Target, a DUF3168 domain-containing protein from Brevundimonas sp.: YPNLRIGRSQSRPVAADACGIEHTLTLHCVSRFAGTEEARAICAAVRARIEEAVLEADGVKTVSLRATFVDVFRSQDLRRTYGVIRVRAITEDI

Starting design, a 66-residue minibinder: QEYEIVEEQVDLNISPENIDAVKKKIAKLKARARRERRHSLLEVIVIIAEILLSVFLEVLEKEENQ

Modelled complex:
Amino acid sequence: YPNLRIGRSQSRPVAADACGIEHTLTLHCVSRFAGTEEARAICAAVRARIEEAVLEADGVKTVSLRATFVDVFRSQDLRRTYGVIRVRAITEDI
Amino acid sequence: QEYEIVEEQVDLNISPENIDAVKKKIAKLKARARRERRHSLLEVIVIIAEILLSVFLEVLEKEENQ
Repeated sequence: YPNLRIGRSQSRPVAADACGIEHTLTLHCVSRFAGTEEARAICAAVRARIEEAVLEADGVKTVSLRATFVDVFRSQDLRRTYGVIRVRAITEDI
Repeated sequence: QEYEIVEEQVDLNISPENIDAVKKKIAKLKARARRERRHSLLEVIVIIAEILLSVFLEVLEKEENQ
């Protein structure tokens, strides 16, 4: 611990011409720190970097990239803290 | 006219014991994205993976100083 992982990723067209694509990703964090402090710090740092990120890839342009949802909560036995981040990206093929 | 939904499950789990393996996996994903032109989901995954690794390494550095 901690652990960070990428969960399910999904893409679908945004417009009828299929040049814009919406991507949805779910990110997970698990922490064993006593309390929510570590998980909250990780999620905040990830969100901040996502909002600063610039995609420079051949043939692909990012129109937007943002974290749309962040939640931090403890396990029932209080041994772990979970962080969940949902990311939405819109890209355009060139 | 049907829109296709594309799903990708990349097993990227970052932990203290697999940092080198994660770096190699990110490099392979990046090479695949360059090779497979217009694989926009994979490009987004690579960016997110690099962000997660960077944050993870900062967290590890803090814990070693405690």

The site spans a target sheet and its neighboring helix. Binder V6 and E8 pair backbone to backbone with target S11 and S9, and binder L12 and I14 do likewise with target I6 and L4. The binder's second helix covers a hydrophobic patch that includes target L25, L27, V46 and I50, with target R49 alongside. All structures and binding changes here are computed, and none is confirmed by measurement.

The Q1G+S40K+F56M+E63M variant is predicted to boost affinity for the target. In loop position 40, serine's hydrogen bond to target H23 gives way to a longer lysine lying against target I21 and V60. On the helix, flexible M56 keeps phenylalanine's contacts with target P2 and L4 and adds N3. M63 makes no lasting contact but removes a negative charge near target E38, while position 1 stays off the interface. No swap is isolated, and all four carry forward as the current lead.

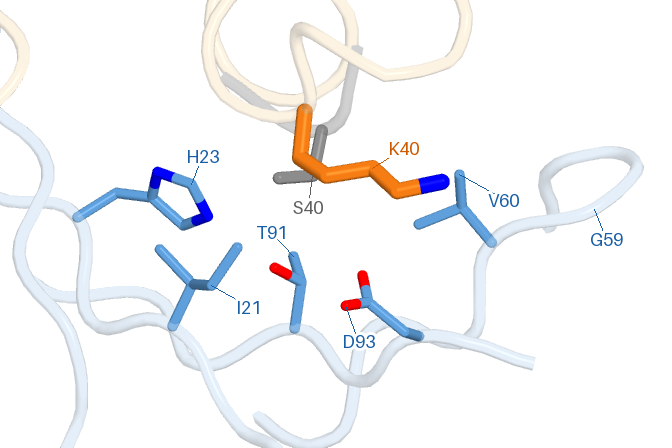
S40K beside target I21, H23, V60 and D93, with the old side chain gray, the new one orange and target residues blue. Here and below, any dashes link polar atoms that lie close in one sampled model; the discussion ignores those that don't recur across predictions.

Next is L12Q+L41T+L52F+S54E, which is predicted to bind far more weakly than the current lead. It yields no reliable pose, so its contacts are unknown. In the lead, L52 sits among target L4, I6, L27 and V46, where a rigid ring might not fit. Making leucines 12 and 41 polar could also be costly, as could changing S54, a hydrogen-bond partner of target R49.

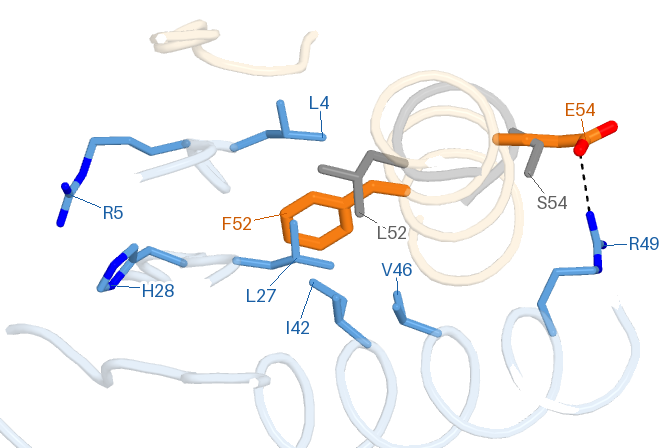
L52F and S54E with target L4, L27, V46 and R49.

With L12F+L41S+A49F+I51M, the binder's modeled hold on the target loosens sharply. The pose shifts. F12 lacks leucine's backbone bond to target I6, and S41 trades contacts with target S9, Q10 and H23 for a hydrogen bond to S11. F49 reaches target I6 and L25, and M51 adds target A53, but binder V44 leaves target L25 and A89. The added bulk may unseat the helix.

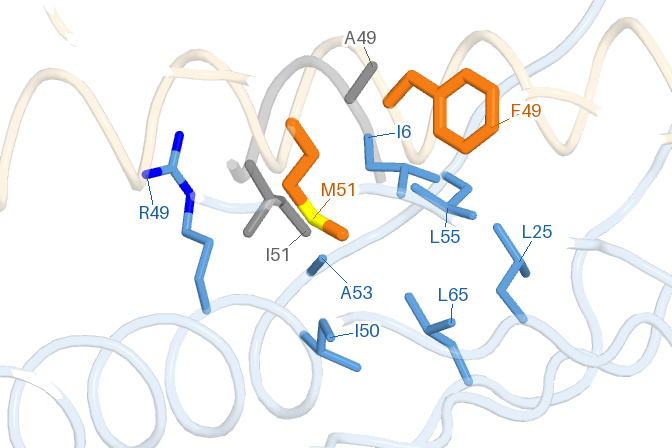
I51M and A49F with target I6, L25, R49, I50 and A53.

Applied to the current lead, V10Y+E17R+M56V+E58Q is predicted to be binding-neutral. The shorter V56 keeps only target L4, and Q58 replaces the salt bridge to target R49 with a hydrogen bond. A neutral polar partner thus seems adequate for that arginine. Positions 10 and 17 contribute little contact before or after. The lead stands.

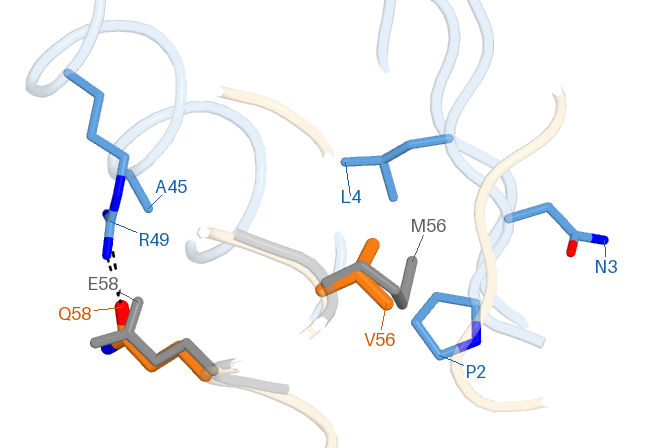
M56V and E58Q with target P2, N3, L4 and R49.

Modeling suggests that the binder retains its affinity upon V10I+I45S. Position 10 still only grazes target I6. On the helix, serine gives up isoleucine's contact with target S9 and just brushes I6 and L25, suggesting that position 45 bears little load. Neither swap is kept.

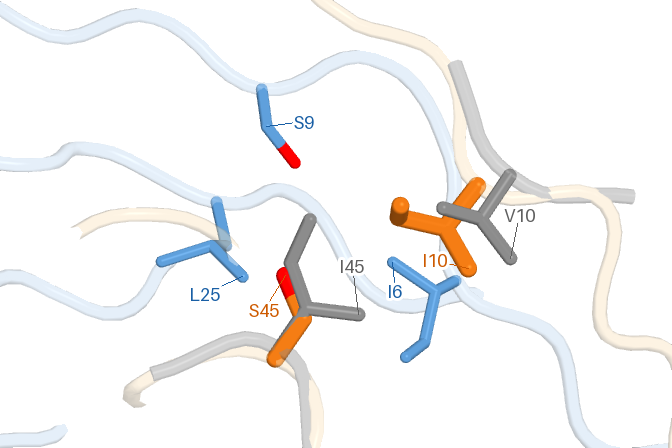
I45S and V10I with target I6, S9 and L25.

Relative to the current lead, E4D+N13I+R34E+L41P makes the predicted interaction neither stronger nor weaker. P41 keeps target H23 but lets go of S9 and Q10. Proline may be tolerated because the first turn of a helix does not need its backbone NH. I13 adds target N3 to its contact with R5, while positions 4 and 34 remain peripheral. The lead is unchanged.

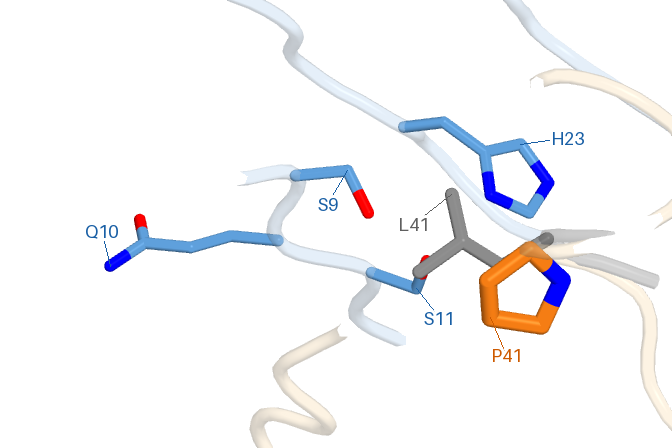
L41P with target S9, Q10, S11 and H23.

The Y3K+E17L pair is expected to spare affinity for the target. Lysine loses the tyrosine ring's contact with target P13, and L17 finds no steady partner. Both loop positions appear dispensable for binding, and the variant is set aside.

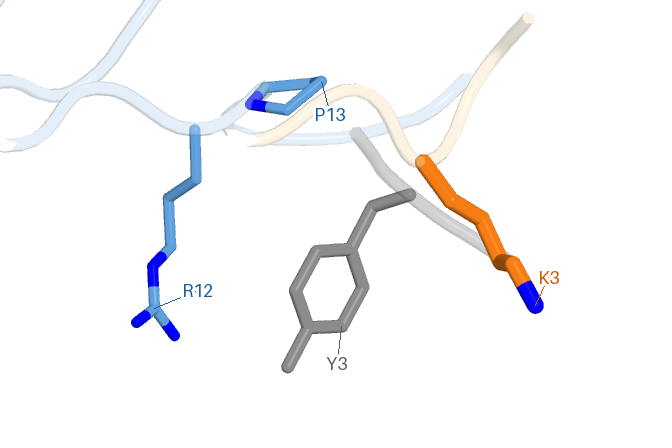
Y3K with target R12 and P13.

Next is L12D+E17I, which is predicted to bind much more weakly than the current lead. D12 loses the backbone bond to target I6, and the strand pairing of binder V6 and E8 with target S11 and S9 comes apart. Since position 17 has accepted both arginine and leucine, L12D is the likelier cause. A charge in place of this leucine may disturb the loop that positions the strand.

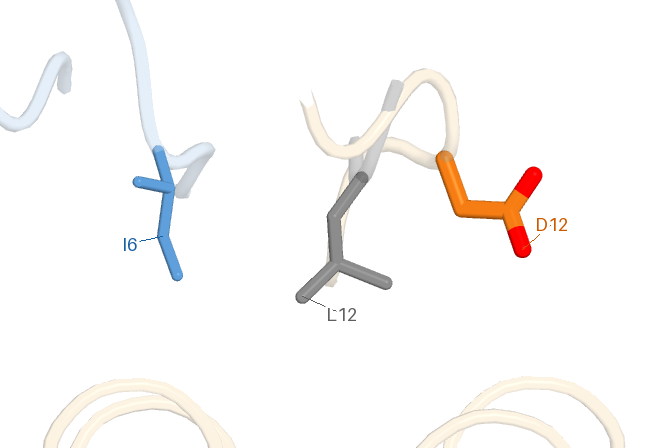
L12D with target I6.

With E7D+E8L+E43M+M56L, the computed hold on the target is about unchanged. D7 keeps the salt bridge to target R8, though not the hydrogen bond to Q10. L8 still pairs with target S9, as suits a bond made by the backbone. M43 spreads from target V60 onto L55, A57 and D58, while L56 keeps only target P2. These changes may offset each other, and the lead stays.

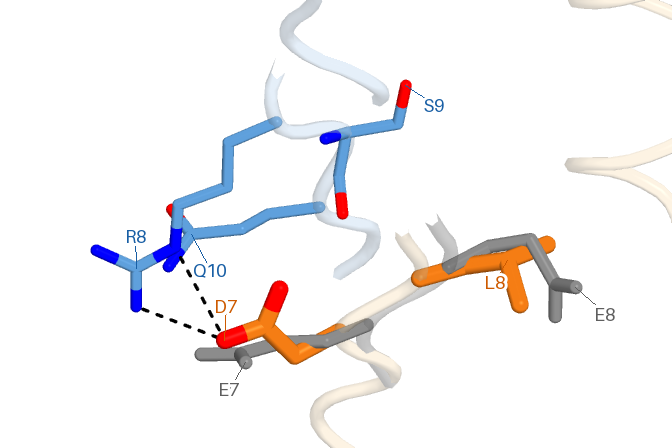
E7D and E8L with target R8, S9 and Q10.

Applied to the current lead, E7D+L12P+S54R is predicted to disfavor binding strongly. Proline has no backbone NH to donate, and P12 loses contact with the target. The strand pairing again fails, and D7 now misses target R8. R54 also replaces a hydrogen bond to target R49 with a nearby like charge. E7D was tolerated earlier, so suspicion falls on the other two swaps.

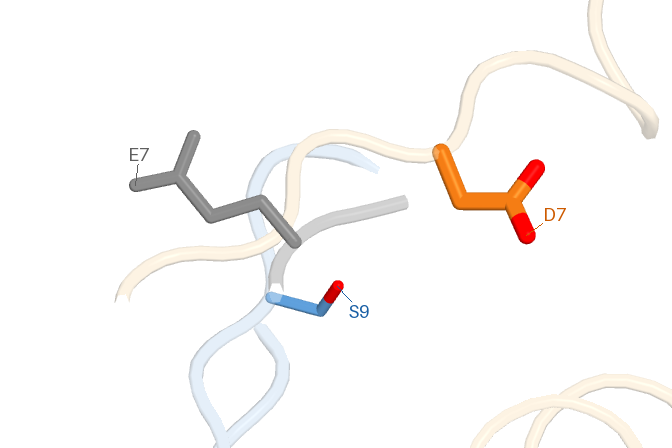
E7D with target S9, with the old binder laid onto the new pose.

Modeling suggests that affinity is retained upon R34K+L52M. Methionine keeps leucine's contacts with target L4, I6 and L27, exchanging V46 for R5, so a flexible hydrophobic chain seems to suit this pocket. K34 loses only a faint contact with target D58. Neither swap is adopted.

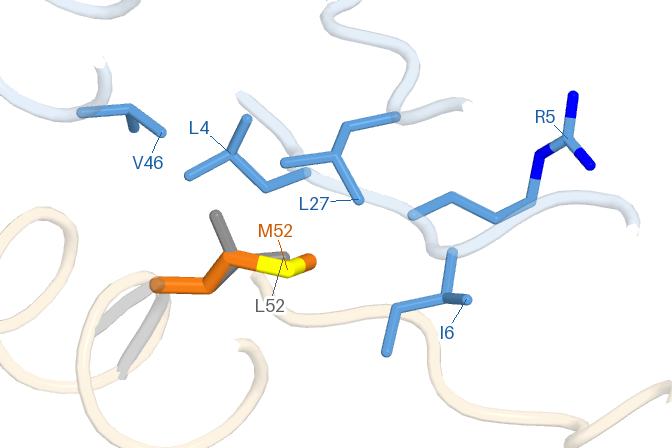
L52M with target L4, R5, I6, L27 and V46.

Relative to the current lead, V10M+V59W leaves the predicted interaction about as strong. Tryptophan keeps valine's contacts with target P2 and I42 and extends to E38, while M10 only skims target I6. There seems to be room for a large ring toward this end of the helix, but no reward. The lead holds.

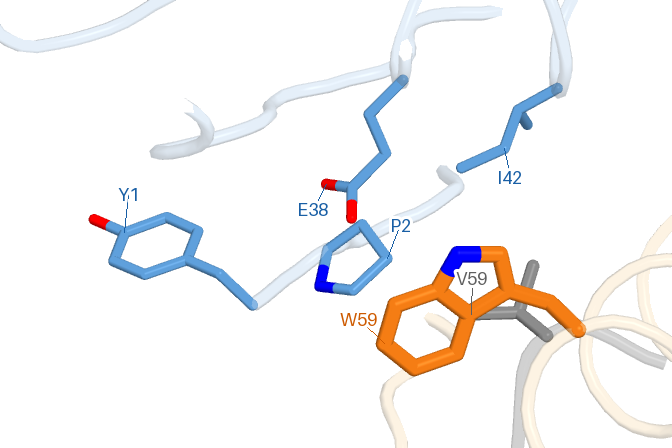
V59W with target P2, E38 and I42.

The A49E+I51V+E58K combination is predicted to compromise affinity severely. E49 puts a carboxylate where alanine lay by hydrophobic target I6, and it ends up near the like-charged target D58. The smaller V51 keeps target I50 but loses R49, and K58 forfeits the salt bridge to that arginine. Binder L41 also leaves target S9, Q10 and H23. Charge mismatch is a plausible cause, though no swap is isolated.

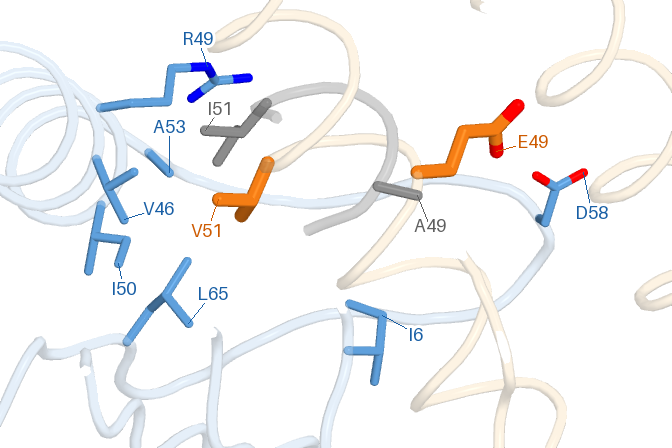
I51V and A49E with target I6, R49, I50 and D58.

Next is E4V+E43P+I48M, which is predicted to bind more strongly than the current lead. M48 keeps target L27, I50 and L65 and trades I6 and L25 for V87, perhaps because an unbranched chain reaches farther into the patch. P43, near the start of the helix, adds target L55 to V60, while V4 stays marginal. Binder Q9 gains a hydrogen bond to the backbone of target I6 as L12 loses its own, so that L12 bond is apparently not essential. This variant becomes the current lead.

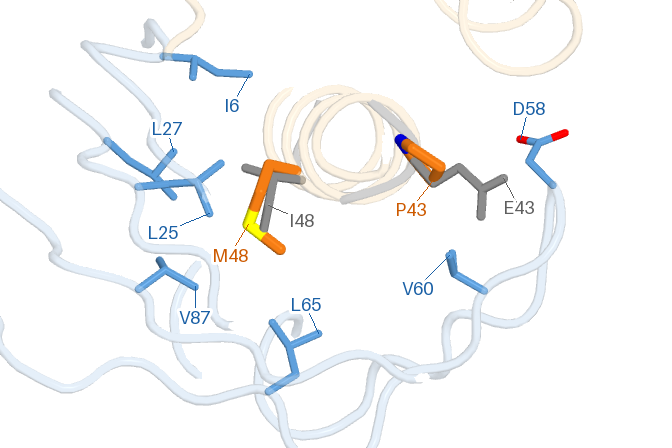
I48M and E43P with target L27, V60, L65 and V87.

With I47L+V55A, the predicted hold on the target tightens. L47 moves from target L55 to A53. Binder A55 loses target L4 but still meets A45, V46 and R49. Nearby, binder M48, V59 and L60 gain target I6, A41 and P2, respectively. A smaller side chain may let the two helices settle closer, although the swaps are not tested separately. Both pass into the current lead.

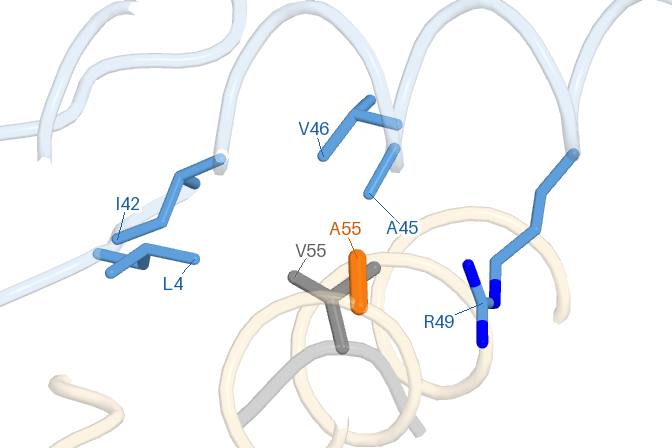
V55A with target L4, A45, V46 and R49.

Applied to the current lead, E8D+L12V+R37M is expected to disfavor binding heavily. No dependable pose emerges. Methionine cannot reproduce the side-chain hydrogen bond from R37 to the backbone of target D58, and aspartate is a poor strand former. Position 12 is again changed in a large loss, though the lead's leucine hardly touches the target. Its role may lie in the binder's own fold.

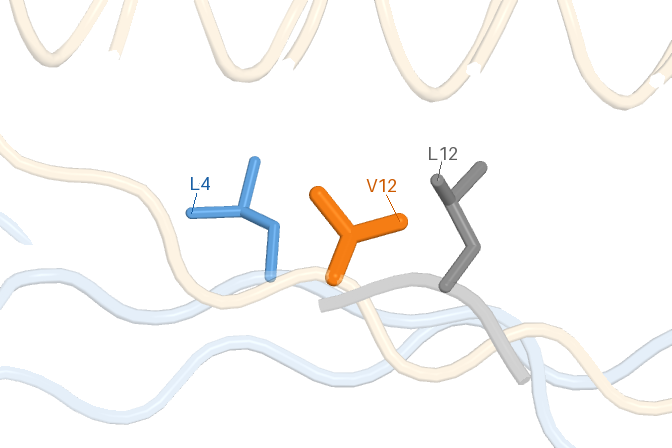
L12V with target L4, with the variant laid onto the earlier design's pose.

Modeling suggests that the binder keeps its affinity upon I45L+M63E. L45 has only light contact with target I6, S9 and L25. M63, by now resting against target F33, E37 and E38, reverts to a glutamate that keeps F33 and E38 despite the like charge. That repulsion seems minor here, which cautions against crediting E63M for the earlier gain. The lead is retained.

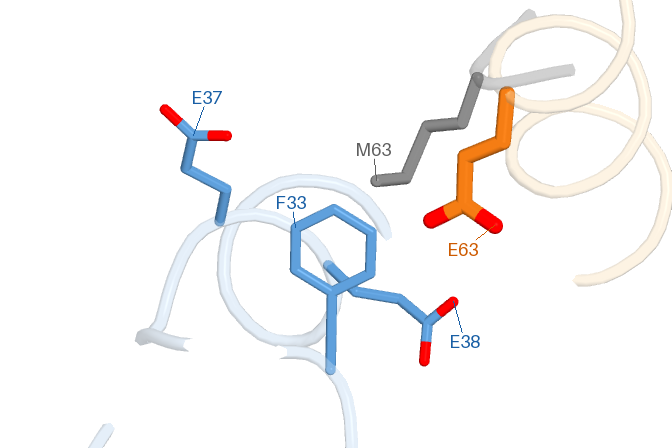
M63E with target F33, E37 and E38.

Relative to the current lead, R37F+K40F makes the predicted interaction weaker. F37 still touches target D58 but cannot hydrogen-bond to its backbone. F40 covers target I21, V60 and D93 but loses the salt bridge that K40 makes to D93 in the lead. This acidic edge appears to prefer basic side chains to aromatic ones, and both swaps are dropped.

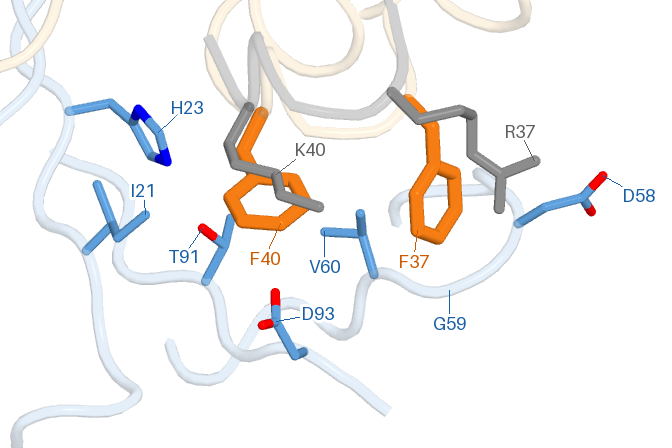
K40F and R37F with target I21, D58, V60 and D93.

The best design overall carries Q1G+E4V+S40K+E43P+I47L+I48M+V55A+F56M+E63M. It is predicted to bind far better than the start, and its interface is modeled with confidence.

Final design: GEYVIVEEQVDLNISPENIDAVKKKIAKLKARARRERRHKLLPVIVLMAEILLSAMLEVLEKMENQ

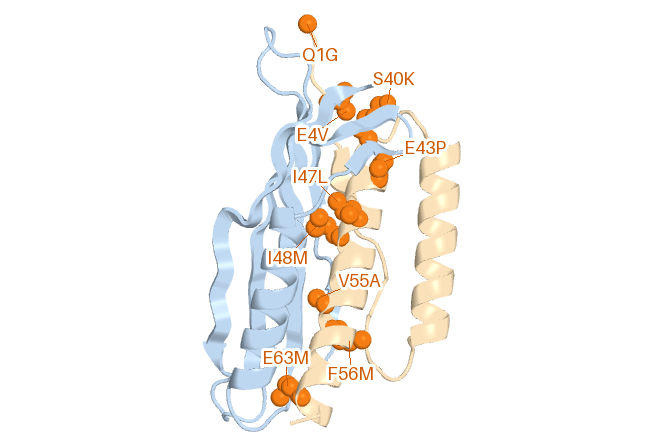
The final complex, with the target pale blue, the binder pale orange and side chains that differ from the start as orange spheres.

The predictions favor a binder that pairs a strand with the target's sheet and lays a hydrophobic helix beside it. Binder positions 6, 8 and 14 supply backbone bonds to target S11, S9 and L4, with an acid at 7 facing target R8. On the helix, the favored set is V44, L47, M48, I51 and leucine or methionine at 52, with small alanines at 49 and 55 and proline at 43. Target R49 suits polar partners, namely serine at binder 54 and glutamate or glutamine at 58. Basic side chains at binder 37 and 40 suit target D58 and D93. Binder positions 3, 10, 17, 34, 45, 56, 59 and 63 tolerate change.

The models weigh most consistently against replacing binder L12, since every such variant suffers a large predicted loss, though always alongside other swaps. With the same caveat, they disfavor bulk or charge at binder 49, positive charge facing target R49, and aromatic rings in place of binder R37 and K40.